# Reshaping a minibinder against archaeal CutA

The starting design is a 93-residue minibinder that sets its β-strands, nearby loops and one helix against the archaeal divalent cation tolerance protein CutA. All structures and effects described here come from computational prediction, and none is measured.

Target sequence: MSSSRDCDIYGVAVNIPPEFADQLMDAIDSVMEPVYPGYRRCFYYYPVKGTWKTMESANPYNGSKGEITVAEELRIKFVCRKEDISSVLQKIREVHPYEEPAIDVVPQIGWKEFIPSL

Starting binder: MPDDRPWTEADVEEVAARVRARVPGVRSQIIPRRRGYVLILNYEDERVRRLREERGDDVAVVASRRLELGPDVEAAADALVATLRREMRRVLR

The predicted pose of the binder on its target:
Amino acid sequence: MSSSRDCDIYGVAVNIPPEFADQLMDAIDSVMEPVYPGYRRCFYYYPVKGTWKTMESANPYNGSKGEITVAEELRIKFVCRKEDISSVLQKIREVHPYEEPAIDVVPQIGWKEFIPSL
Amino acid sequence: MPDDRPWTEADVEEVAARVRARVPGVRSQIIPRRRGYVLILNYEDERVRRLREERGDDVAVVASRRLELGPDVEAAADALVATLRREMRRVLR
């Protein structure tokens, strides 16, 4: 199923405990082509708090069953080509410590598209 | 092909043992999932503990791998050792 507009790039965000951040960024970089000429491993991130209640059926990395957890995390963001998105998401799942990692994928328009001379 | 076989807990334990043999000071945590396991490795020695006291609680040397299908113990151990060594260089340097 396709939308009325195909997207060449996606903005991706993933929340992760800070101790896994460098491993994750290395892993993502290993499976995607650079979006920015001359630069690779391009990420930006900021601290967040994650919160959830762990149900009895879960096997969490962080938290105890039946309890509310508040965890210090980084929200890591980057841009990914359409051709690489599946490989990148599979790699994130592969190396992420959480049972259900928080991952967001948003279609994006590259800003240079709006500058005809570029 | 035999690589479609699920990982067993014994397979994951063997990965952890091989990593510990190659990187002394590693602790392991094996977490079962609906499909397979996640293996969490944490390198912990006196130098890491000293850095944590100096720089804060988020200093860590870790690696994580989800292991679902196609158990290849040697390949998984090799990849995890490489990750841990890279993290050790980054953190302890």

Binder strand 3 runs from V62, against target E19 and F20, through S64 to R65 and R66, both beside target E94. Binder I31, P32 and R33 meet the target loop around N59, while binder I40 lies against target F20, Y61 and P97. On binder helix 3, E87 and R90 face the acidic target pair D22 and D26.

## Strand 3 and its surroundings

Design 1 combines V62->T, E87->P and R90->N, and is predicted to engage the target far less strongly than the start. Originally, binder V62 rests on target E19 and F20, binder E87 sits near target D22 and D26, and binder R90 forms a salt bridge with that D26. The variant cannot be placed reliably. Proline may disrupt helix 3 and asparagine cannot supply the salt bridge, but the effects cannot be separated. The start remains the current lead.

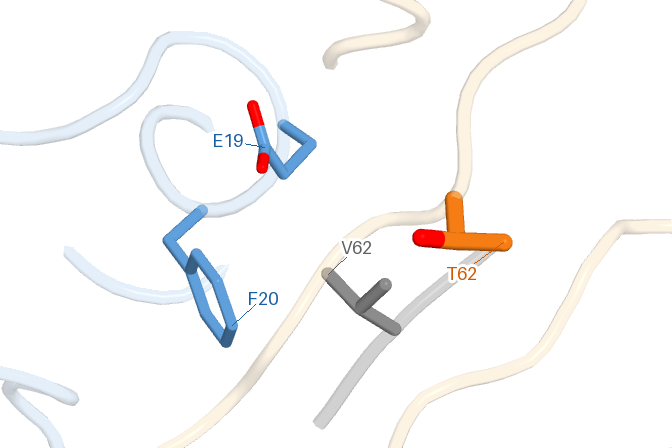
V62->T laid onto the earlier pose beside target E19 and F20, with the old side chain gray, the new one orange and target residues blue. Throughout, dashed lines are the polar contacts of just the one model drawn; the description keeps to bonds found in a majority of the models.

Design 2 makes the single change D58->S and roughly keeps its predicted affinity. Binder D58, in a loop, has no consistent partner on the target, and serine only grazes target E19. So peripheral a position seems to have little at stake, and the change is not kept.

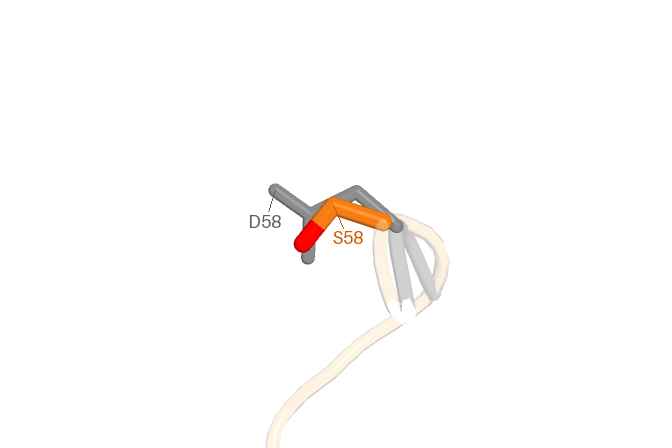
D58->S, with no target residue near enough to be drawn.

Design 3, the R66->D form, is modelled to grip the target far less tightly. Binder R66 lies along target R93 and E94, hydrogen-bonds to the backbone of target R93 and Y98, and pairs its own backbone with that of target E94. With aspartate, no dependable pose emerges. Arginine probably suits this site, despite the nearby positive charge of target R93, because it can reach backbone carbonyls and donate hydrogen bonds to them. A short carboxylate can do neither, and the binder keeps R66.

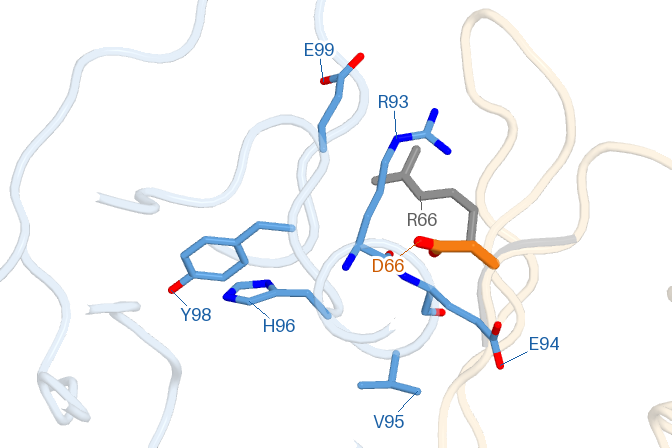
R66->D laid onto the earlier pose, among target R93, E94, Y98 and E99.

## Strand 1 and the target loop around Y61

In design 4, with Q29->L, R33->K and R90->Y applied, binding is expected to be greatly reduced. In the current lead, binder Q29 brushes target Y61, binder R33 hydrogen-bonds to the backbone of target N59 and P97, and binder R90 pairs with target D26. The variant's placement is uncertain. Lysine may bridge two loops less well than arginine's broad head, and tyrosine gives up a charge pair, though neither is tested alone. The set is dropped.

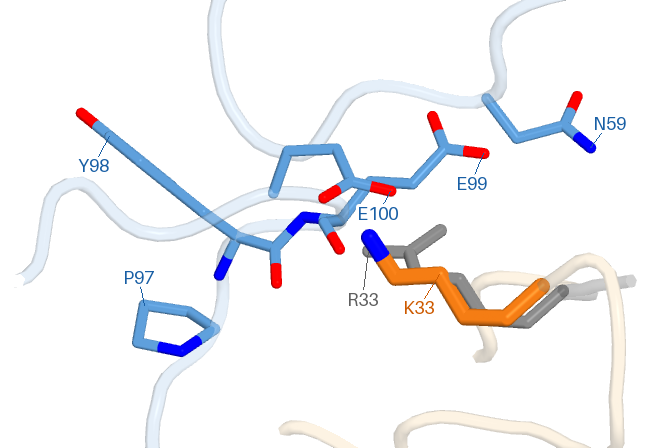
R33->K laid onto the earlier pose, near target N59, P97 and E99.

Design 5, carrying only Q29->R, looks in the prediction like a better binder than the current lead. Where glutamine just reaches target Y61, arginine hydrogen-bonds to the backbone of target P60 and Y61. Its length and hydrogen-bond donors probably secure this edge of the interface. Elsewhere, binder S64 loses a backbone hydrogen bond to target Q23, and binder D58 comes near the like charge of target E19. This design becomes the current lead.

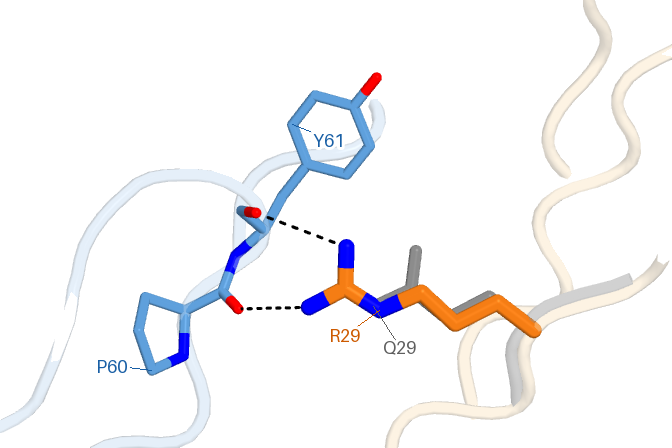
Q29->R beside target P60 and Y61.

## Across the sheet and its loops

Design 6 brings V38->L, D58->S and L69->R, and is computed to engage the target about as strongly as the current lead. On binder strand 2, leucine settles against target P97, which valine hardly reaches. Binder S58 trades the repulsion with target E19 for contact with target P18, while binder position 69 makes no lasting contact either way. Binder I31 and I40 lose their contacts with target Y61 and P97, respectively, so gains and losses may cancel. Nothing is carried forward.

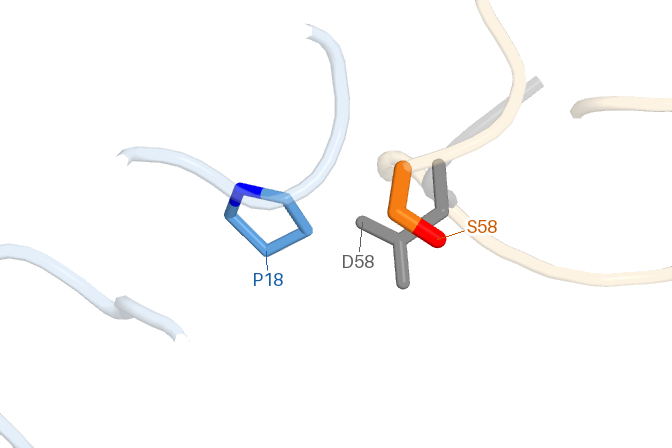
D58->S beside target P18.

Design 7, with P32->L, S64->I, R65->N and R66->K, loses a great deal of predicted affinity. The binder sits differently, with its residue 32 leaving target N59 for target W52 and T54. In the current lead, binder S64 nestles against target F20 and P97, binder R65 forms a salt bridge with target E94, and binder R66 holds the target backbone. Of their replacements, only N65 keeps even a faint contact, with target P97. Losing these strand 3 interactions together plausibly unseats the binder, and the design is discarded.

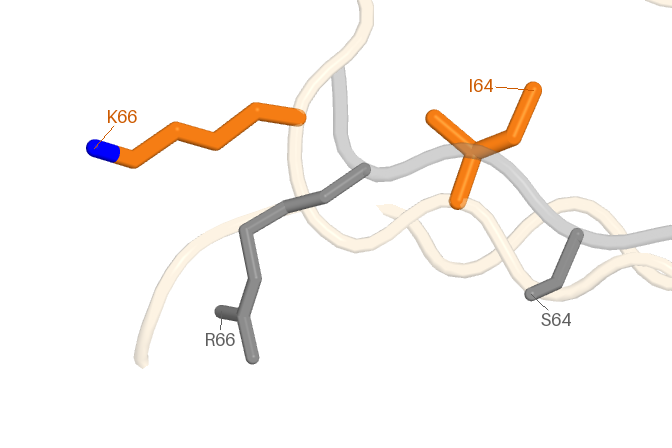
R66->K and S64->I, with the old binder laid onto the new pose and no target residue within drawing range.

Design 8 carries R29->A, R33->E, V38->I and R65->I, and its predicted grip is far looser. No pose is reliable enough to give new contacts. The changes remove the binder arginines that reach the backbone of target P60 and Y61, bridge target N59 and P97, and pair with target E94. Glutamate at binder position 33 would also lie near acidic target E99. These seem likelier causes than the mild change at binder V38, which only skims target P97, but none is isolated. The current lead stands.

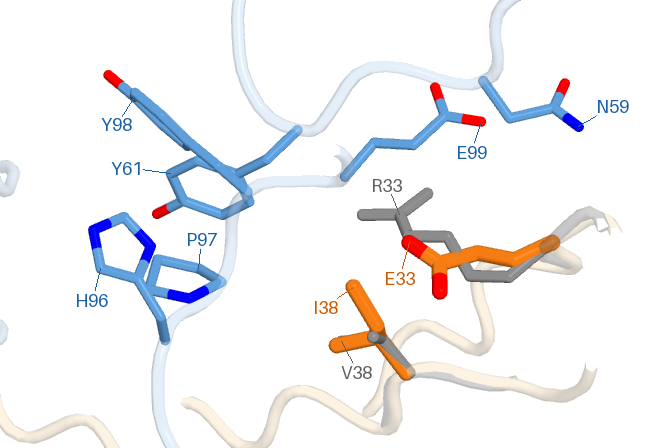
R33->E and V38->I laid onto the earlier pose, near target N59, Y61, P97 and E99.

## The acidic target helix and neighbouring contacts

In design 9, with D58->S applied alone to the R29-bearing lead, binding is expected to be maintained. Serine removes the negative charge near target E19 and lightly touches target P18 and E19, while binder S64 regains its backbone hydrogen bond to target Q23. The repulsion apparently costs little, and the change is not adopted.

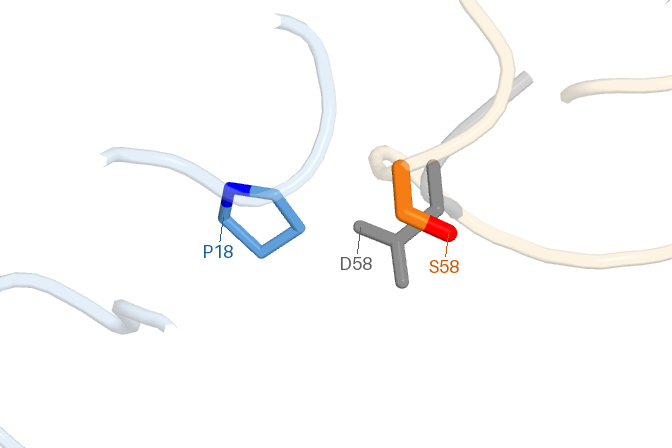
D58->S next to target P18.

Design 10, the E87->Q variant, is modelled as neither a better nor a worse binder than the current lead. Binder E87 lies close to the like charge of target D26, whereas neutral glutamine makes glancing contact with target D22, Q23 and D26. Easing that repulsion seems insufficient by itself, and the current lead is unchanged.

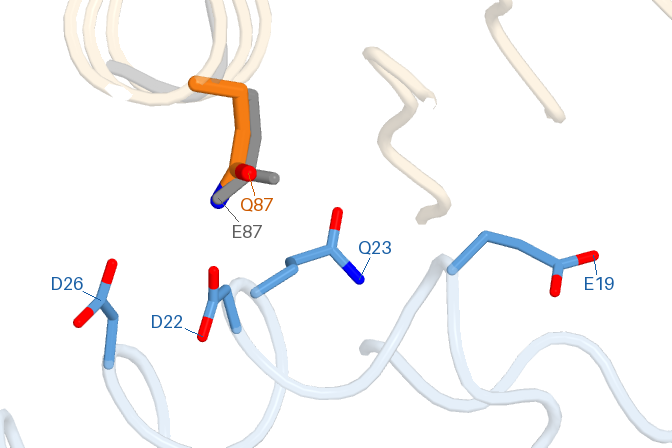
E87->Q facing target E19, D22, Q23 and D26.

Design 11 combines R33->W, A60->Y, S64->V and R65->N, and is predicted to engage the target far less strongly. It finds no convincing placement. The changes remove the loop-bridging binder R33, the hydroxyl of binder S64 that bonds to the backbone of target V95, and the charge of binder R65 opposite target E94. Tyrosine also adds bulk where binder A60 grazes target E19. Lost polar contacts and crowding could both contribute, and the set is dropped.

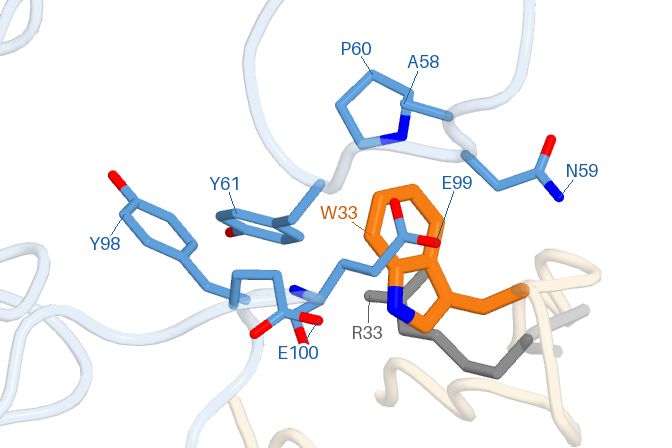
R33->W laid onto the earlier pose, near target N59, Y61, Y98 and E99.

Design 12, with D57->P, D58->S and E87->Q, gains predicted affinity. Binder D57 has no stable target contact, but proline in this loop rests against target P18. Binder S58 and Q87 touch the target only lightly, and binder A60 now lies against target E19. The serine and glutamine changes each make little difference alone, so the gain may come from the proline or from jointly removing acidic residues opposite an acidic helix. All three changes enter the current lead.

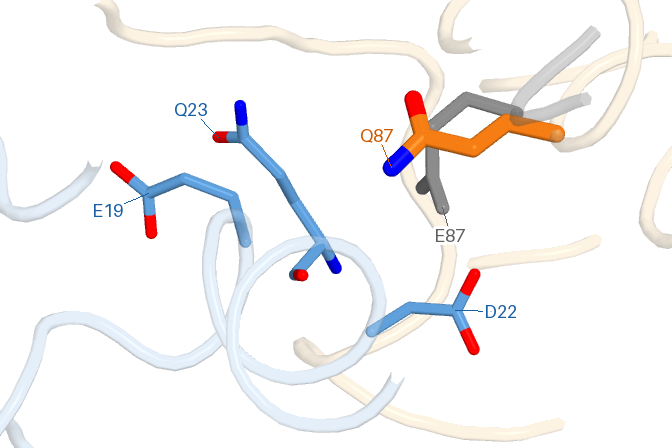
E87->Q beside target E19, D22 and Q23.

Design 13, the P57->H form, is computed to grip the target less tightly. Both residues lie against target P18, so the contacts do not explain the difference. Proline may hold the binder loop in a useful shape, or its compact nonpolar ring may fit better. Binder P57 stays.

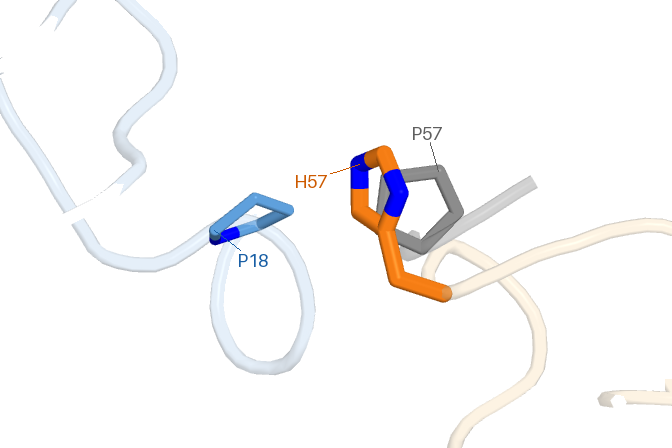
P57->H beside target P18.

In design 14, with P57->Y, A60->K, A63->Y and R66->N applied, predicted binding falls sharply. Binder Y57 loses the contact with target P18, although binder K60 still meets target E19 and binder Y63 gains packing and a backbone hydrogen bond at target Q23. Binder N66 bonds to the backbone of target R93, E94 and H96, but misses target Y98 and E99, which arginine reaches. Binder R86 also loses its salt bridge with target D26. New salt bridges from binder R34 to target E99 and E100 apparently do not compensate. No single change can be blamed, and none is kept.

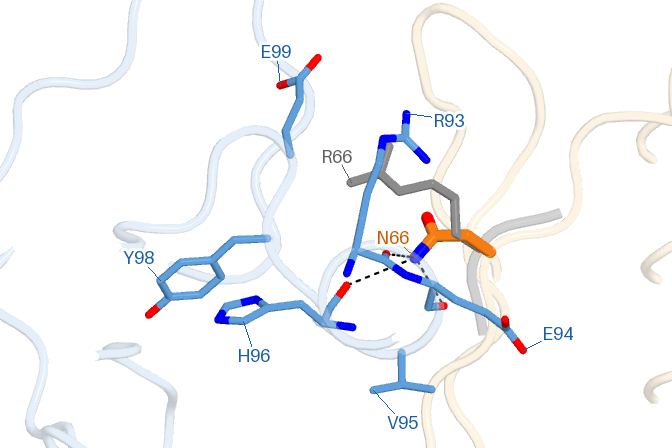
R66->N among target R93, E94, H96, Y98 and E99.

## Outer loops, helix 3 and the sheet

Design 15, the D45->S variant, looks no better or worse than the current lead in the prediction. Neither residue in this binder loop makes steady contact with the target, which fits the lack of effect. The change is set aside.

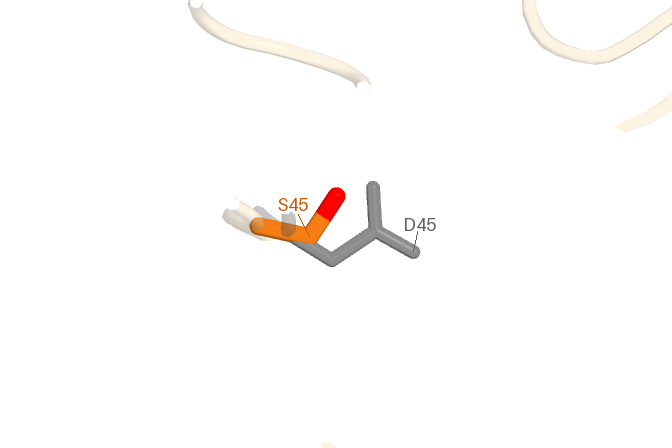
D45->S, with no target residue close enough to appear.

Design 16 introduces G25->D, R65->L and Q87->Y, and is modelled to engage the target less strongly. Binder position 25 stays off the interface. Binder L65 still lies against target E94 but cannot form the salt bridge. Binder Y87 adds packing with target D22 and Q23 and a hydrogen bond to target D26, while binder P57 slips off target P18 and binder R66 loses its bond to target E99. The losses plausibly outweigh what tyrosine adds, and the current lead holds.

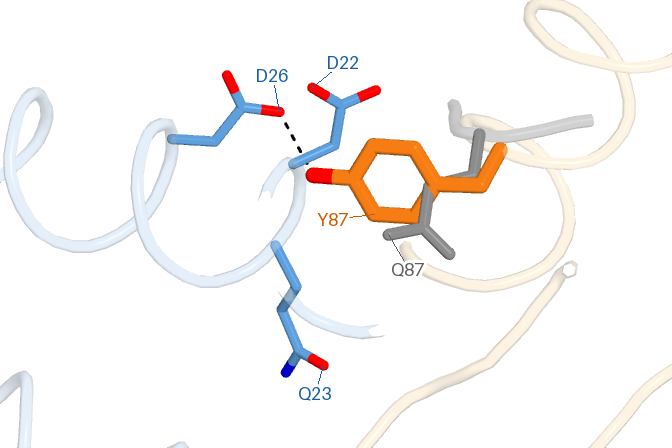
Q87->Y facing target D22, Q23 and D26.

Design 17, with V38->L, L41->G, N42->T and D45->S, gains computed affinity. Binder L38 sits against target P97, which valine only brushes, while binder positions 41, 42 and 45 have no steady target contact before or after. Binder S58 closes on target P18 and binder S64 adds a hydrogen bond to target Q23, though binder I40 and S64 give up contact with target P97. Leucine makes the same contact in design 6 without a net gain, so a subtle adjustment of strand 2 by the combination is one possible explanation. All four changes are kept.

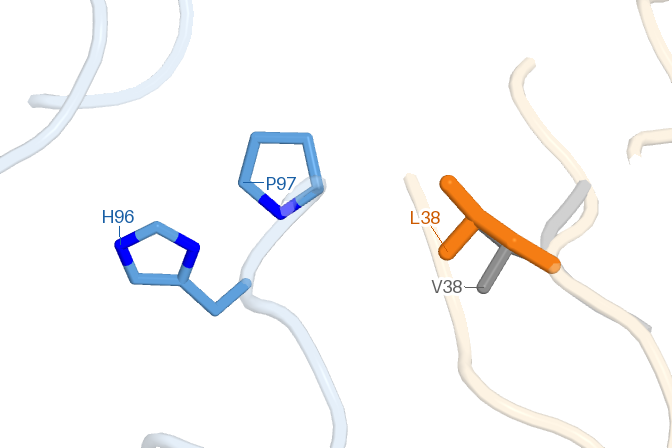
V38->L beside target H96 and P97.

## The interface as a whole

Design 17 is the best overall and is predicted to bind far better than the start. It carries Q29->R, V38->L, L41->G, N42->T, D45->S, D57->P, D58->S and E87->Q.

Final binder: MPDDRPWTEADVEEVAARVRARVPGVRSRIIPRRRGYLLIGTYESERVRRLREERGPSVAVVASRRLELGPDVEAAADALVATLRRQMRRVLR

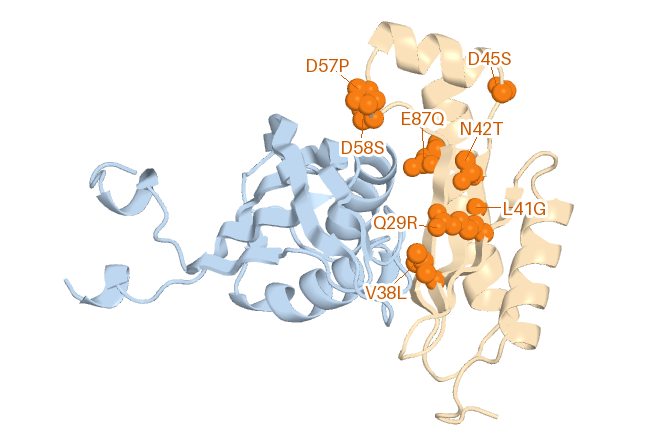
The whole final complex, with the target pale blue, the binder pale orange and side chains that differ from the start as orange spheres.

The predictions favor long hydrogen-bond donors that reach this target's exposed backbone. Single changes support binder R66, at the end of the target helix bearing R93 and E94, and binder R29, at target Y61. Combined changes suggest keeping binder R33 between target N59 and P97, binder R65 opposite target E94, and binder R90 opposite target D22 and D26.

In the middle, the favored models keep a small hydroxyl side chain at binder position 64, with nonpolar binder L38, I40 and V62 covering target P97, Y61 and F20. Along the acidic target helix, they favor binder P57 against target P18, together with neutral polar residues at binder positions 58 and 87.

The predictions argue against aspartate at binder position 66, histidine in place of binder P57, and sets of changes that strip the arginines from strand 3. Removing a lone repulsion brings little predicted benefit, and added aromatic contacts do not rescue designs that give up those arginines.